Changing a minibinder against a lipoyl-binding domain

The target is a lipoyl-binding domain-containing protein from Alphaproteobacteria.

Target sequence: MTPIVVPEGLWEDGEDAVLSSWLYGEGDAVAEGSVVAEVMVGKTSYEMTAPAAGSLRIAVSEEAEVAGGTVIGHIA

Starting binder: MRRRSRRRRRRRRALMRIFLRIQRLLVRRLDAYFARILSRSGSRRRRERIKELYRRVKRSLRRALMPIYVILLDL

Structure prediction before any mutation:
Amino acid sequence: MTPIVVPEGLWEDGEDAVLSSWLYGEGDAVAEGSVVAEVMVGKTSYEMTAPAAGSLRIAVSEEAEVAGGTVIGHIA
Amino acid sequence: MRRRSRRRRRRRRALMRIFLRIQRLLVRRLDAYFARILSRSGSRRRRERIKELYRRVKRSLRRALMPIYVILLDL
Repeated sequence: MTPIVVPEGLWEDGEDAVLSSWLYGEGDAVAEGSVVAEVMVGKTSYEMTAPAAGSLRIAVSEEAEVAGGTVIGHIA
Repeated sequence: MRRRSRRRRRRRRALMRIFLRIQRLLVRRLDAYFARILSRSGSRRRRERIKELYRRVKRSLRRALMPIYVILLDL
């Protein structure tokens, strides 16, 4: 399983960041580089991409707070 | 410890939650439509195509709403 990790350094520490949307569902097939989720921070939305091809396993629900380094899911 | 910073942070969080709720309400109509189509499809291949279309529509909707949200944050 390959973790989907929110990249470090995209925003300043202490900002409120929220996983705003999953674009794929649990068990969906994804390709490497596919945008699987969006994270909202202030006025900005960041796209989270799949690190590998495989099946999506979701660990963090929509509207949950996240930070750089958070594992939001896996590719199986 | 800055009170203005905490109040501004709370306001941003509240607006973000309201925006996400409105967006979710709009997306629920898309969900219902696509769920009906998916329930009528027996083909795995067709179901995957429908899911891909849904992702495109959902992403487009969010992209269209984002500028409105940014404007509201600046008020």

All structures and outcomes here come from computer prediction, not from experiment.

What does F19->L do in the binder's first helix? The variant is predicted to bind far more weakly. F19 rests against M40 on a target strand, and with leucine no reliable complex emerges. A flat ring may suit the methionine better than a branched chain does.

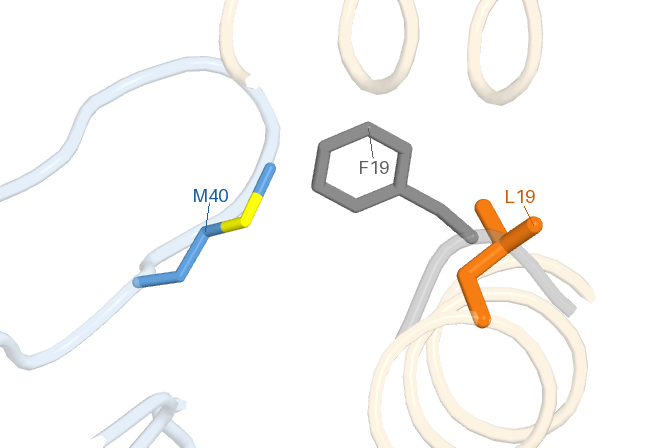
F19->L beside target M40, with the old side chain gray, the new one orange and the target blue. Throughout, dashed lines are the polar contacts of just the one model drawn; the discussion ignores those that don't recur across predictions.

How does the binder fare with R13->I in the first helix plus R63->E and M66->T in the second? The predicted effect is strongly negative. R13 and R63 form salt bridges with target D16 and E47, and M66 touches target M40. The variant has no dependable placement. Losing both bridges could explain this, but no single change can be blamed.

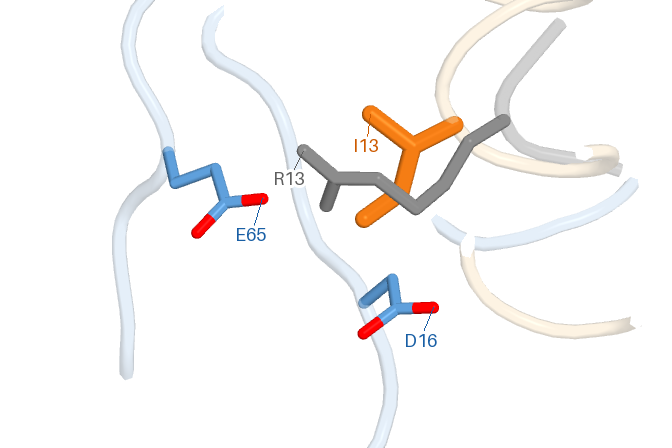
R13->I with target D16 and E65.

What about M66->F alone? Binding is predicted to be tighter, and this becomes the running best. Methionine reaches only target M40, while phenylalanine also lies against K43, T44 and S45. The broader packing seems to outweigh binder K58 losing its bonds to target W22 and E62.

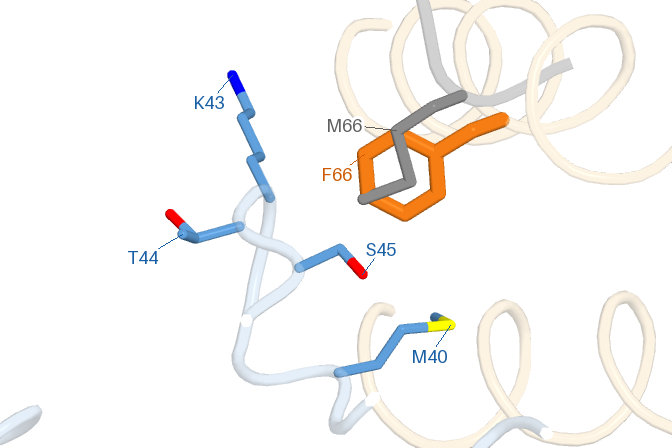
M66->F with target M40, K43, T44 and S45.

What follows from L20->G in the first helix? Predicted binding is much weaker. Leucine covers target V18, S20 and E63, and without it the binder's position becomes uncertain. Glycine offers no side chain for packing and may also loosen the helix.

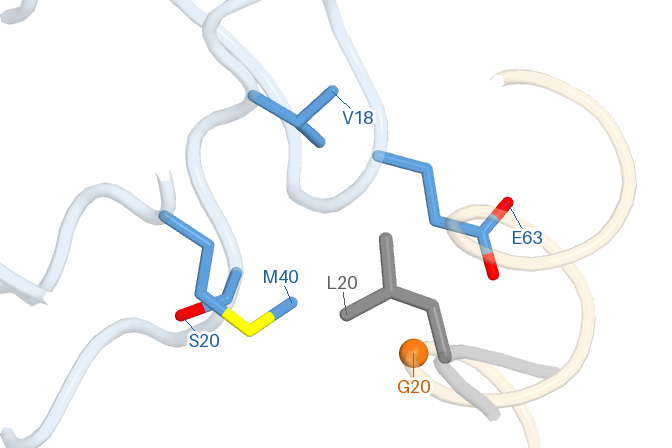
L20->G with target V18, S20, M40 and E63.

How do R55->F, R62->I and F66->Y act together in the second helix? Their predicted effect is sharply negative. In the running best, R55 pairs with target D28 and leans on L23 and Y24, R62 touches target S21, and F66 covers the patch around M40. The variant yields no trustworthy complex, and the three effects cannot be separated.

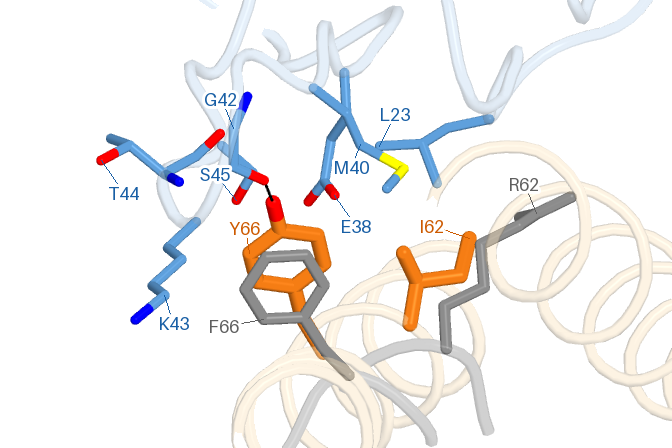
F66->Y and R62->I with target L23, E38, M40 and G42 to S45.

And R17->E in the first helix with F66->L in the second? This design is predicted to bind far more weakly, with no settled position on the target. R17 bridges to target E65, which glutamate would probably repel, and leucine may cover less of the M40 patch than phenylalanine. Either could be responsible.

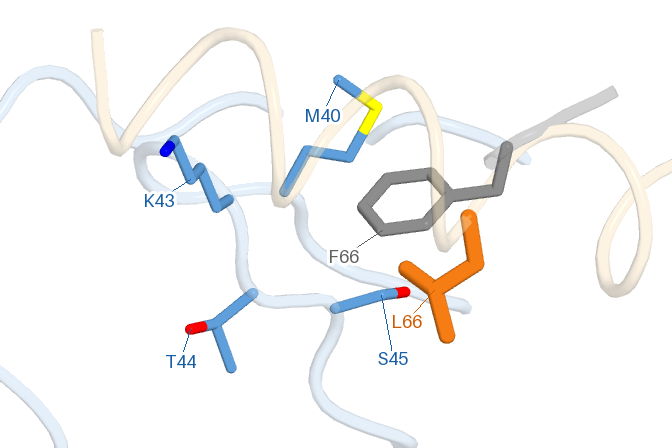
F66->L, laid onto the earlier design's pose, with target M40, K43, T44 and S45.

What happens with F19->I? The predicted effect is strongly negative. The ring that meets target M40 is gone, and again no reliable complex forms. Since isoleucine fares like leucine, hydrophobicity alone appears insufficient here.

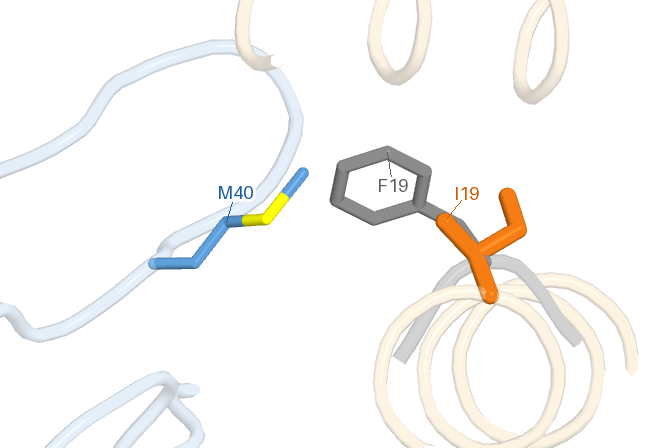
F19->I beside target M40.

What does R62->D do in the second helix? Predicted binding becomes far weaker. Arginine sits against target S21, while the aspartate variant cannot be placed with confidence. Target E38 and E62 lie nearby and plausibly repel another negative charge.

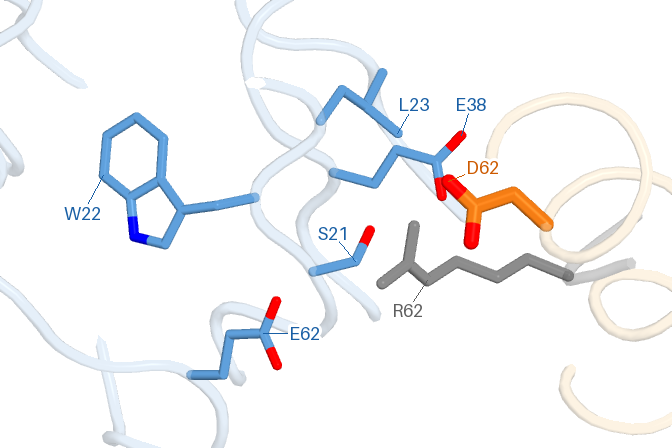
R62->D, laid onto the earlier design's pose, with target S21, W22, L23, E38 and E62.

How does M16->W fare in the first helix? The binder is predicted to bind much more weakly. Methionine fits against target V18 and M40, but tryptophan leaves the binding arrangement unresolved. Its rigid double ring may be too bulky where a slender chain fits.

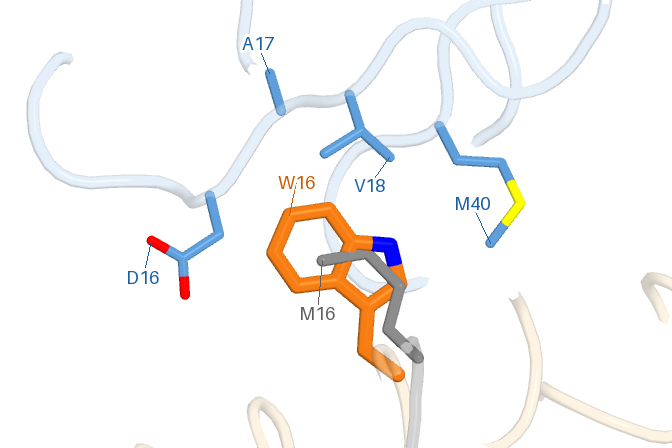
M16->W with target D16, A17, V18 and M40.

What comes of R63->F in the second helix? The predicted effect is heavily negative, and no convincing complex remains. Phenylalanine cannot reproduce arginine's salt bridge with target E47, which suggests that this pairing helps position the helix.

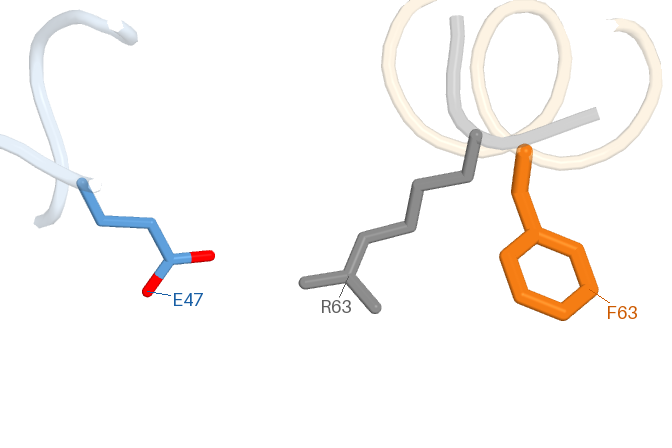
R63->F, laid onto the earlier design's pose, with target E47.

What do Q23->K and L25->E do in the first helix? The pair is predicted to bind more tightly, and both changes enter the running best. Glutamine only grazes target S20, whereas lysine hydrogen-bonds to the S20 backbone and to S21, and forms a salt bridge with target E62. Position 25 has no lasting contact either way. The lysine offers a plausible explanation, though it is not tested alone.

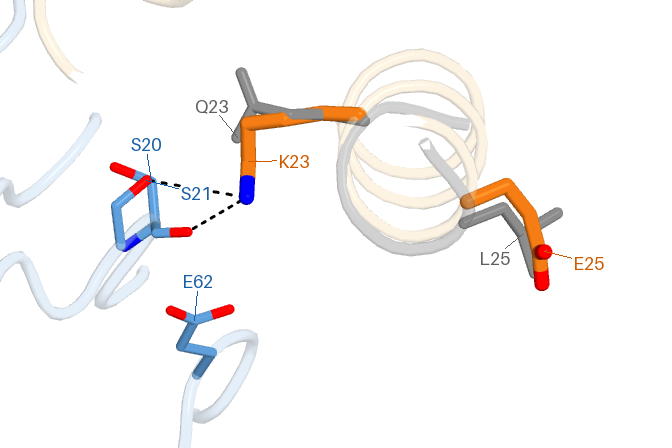
Q23->K and L25->E with target S20, S21 and E62.

How about R9->K and R17->G in the first helix with R63->K in the second? Predicted binding is far weaker. R9 engages the target's G14 backbone and D16, R17 engages its E63 backbone and E65, and R63 now only brushes E47. None of the replacements holds a contact. Binder M16 also leaves target M40, although binder K51 gains a bridge to D28. Lysine may lack arginine's reach, but the glycine could equally be the cause.

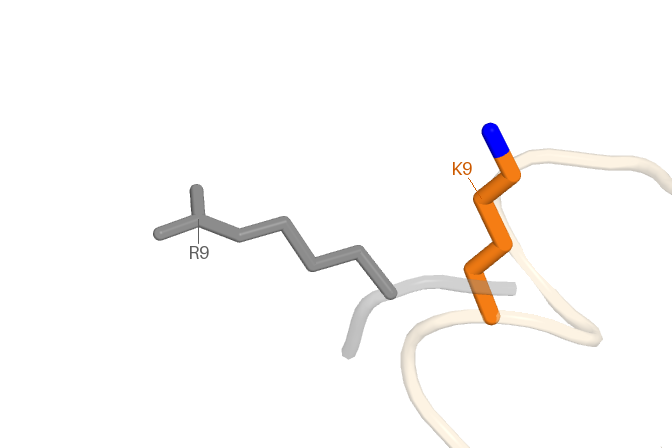
R9->K, with the old binder laid onto the new pose and no target residue close enough to draw.

What results from R13->K in the first helix and L72->A in the second? Predicted binding is about the same, so the running best stays. Lysine keeps arginine's packing on target D16 and its bridge to E65, but loses the bridge to D16. Position 72 has no stable contact in either form. Keeping a positive charge at 13 may be enough.

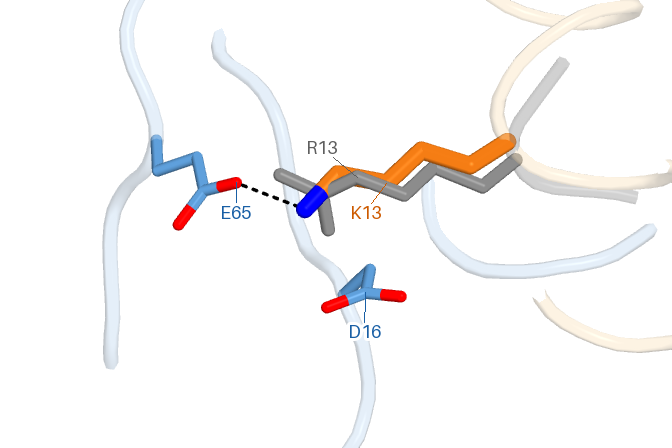
R13->K with target D16 and E65.

What happens with M16->R and L26->V in the first helix plus L73->V in the second? The predicted effect is positive, and all three are carried forward. Arginine keeps methionine's packing on target V18 and M40 and adds a hydrogen bond to the backbone of D16, in a loop. V73 touches target K43 as leucine does, position 26 stays out of contact, and binder R12 now meets target G42. A slender chain with a polar tip seems to suit position 16, though the gain belongs to the group.

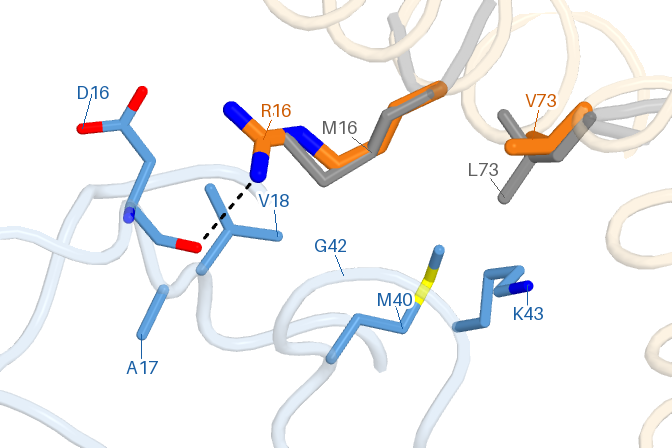
M16->R and L73->V with target D16, A17, V18, M40, G42 and K43.

What do F19->H in the first helix and E52->M in the second bring? Predicted binding is essentially unchanged, and neither is kept. Histidine lies on target M40 as phenylalanine does. Position 52 loses a faint touch with target Y24, and binder R62 loses a hydrogen bond to S21. Set beside the earlier leucine and isoleucine, this suggests that a flat ring is what matters at 19.

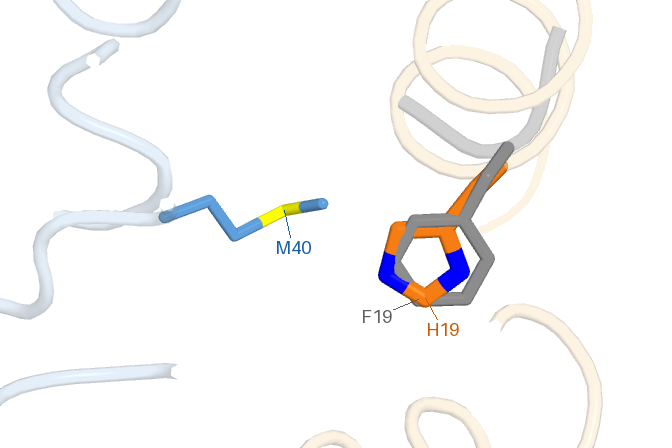
F19->H beside target M40.

How does R62->L fare in the second helix? It is predicted to bind more tightly and becomes the running best. Arginine here hydrogen-bonds to target S21, packs against S21 and L23, and bridges to E38. Leucine only skims these three, while binder R59 gains packing on L23. The smaller, neutral side chain may let its neighbour settle without introducing aspartate's repulsion, but the contacts do not fully explain the gain.

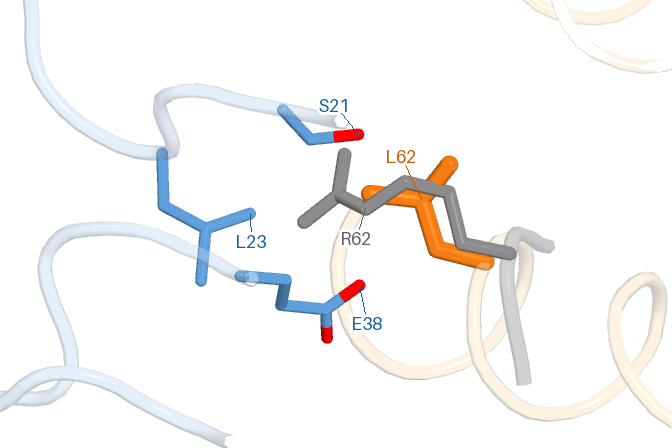
R62->L with target S21, L23 and E38.

What does V70->Y do toward the end of the second helix? The predicted effect is strongly negative. Both side chains rest on K43 in a target loop, so the contacts do not account for the drop. Tyrosine may simply be too large.

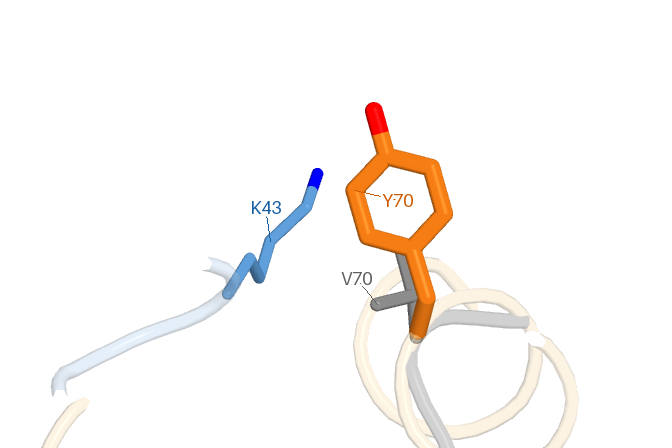
V70->Y beside target K43.

What follows from I22->V in the first helix with L62->R in the second? Binding is predicted to be weaker, so neither is kept. Position 22 has no persistent contact before or after. Arginine recovers its contacts with target S21, L23 and E38, and binder D74 gains packing on K43, but binder R59 loses L23. This agrees with a preference for leucine at 62, although the valine may contribute.

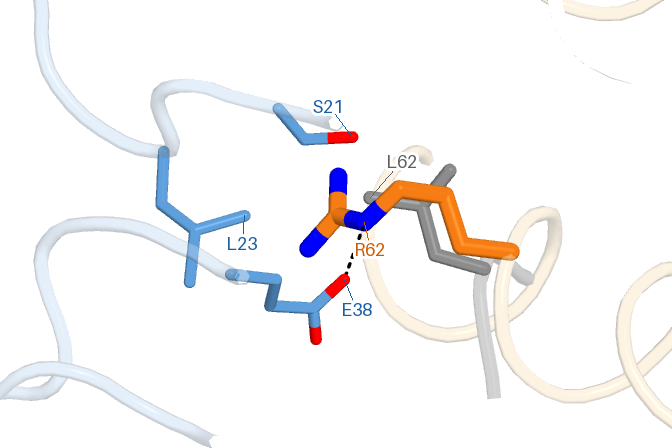
L62->R with target S21, L23 and E38.

The best design overall carries M16->R, Q23->K, L25->E, L26->V, R62->L, M66->F and L73->V. It is predicted to bind far more tightly than the starting binder, with a confidently modelled interface.

Final binder: MRRRSRRRRRRRRALRRIFLRIKREVVRRLDAYFARILSRSGSRRRRERIKELYRRVKRSLLRALFPIYVILVDL

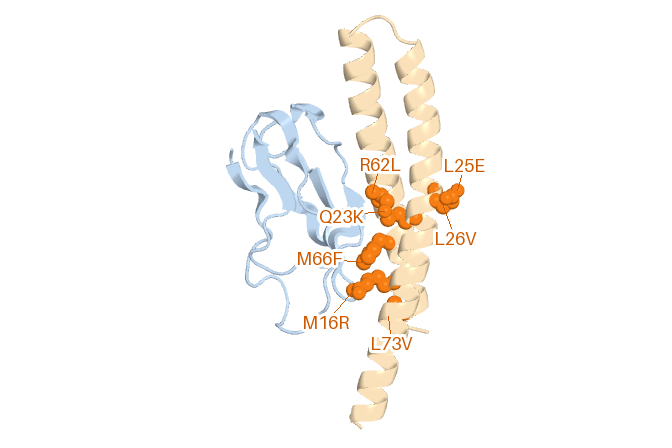
The whole final complex, with the target pale blue, the binder pale orange and the side chains that differ from the start as orange spheres.

The predictions favor a binder that surrounds target M40 with well-fitted side chains: a flat ring at 19, phenylalanine at 66 reaching across K43 to S45, and a long, slender residue such as arginine at 16. Binder Y69 also rests on M40, L20 packs against target S20 and E63, and compact valines at 70 and 73 meet target K43.

Around that core, the predictions favor positive charges facing the target's acids: binder R13 with D16, K23 with E62, R24 with E63, R55 with D28, and R59 and R63 with E47. Of these, only R63 is tested on its own. Position 62 is the exception, where a lightly touching leucine is preferred to a salt-bridging arginine. The predictions argue against leucine or isoleucine at 19, glycine at 20, aspartate at 62, phenylalanine at 63, and bulky rings at 16 or 70.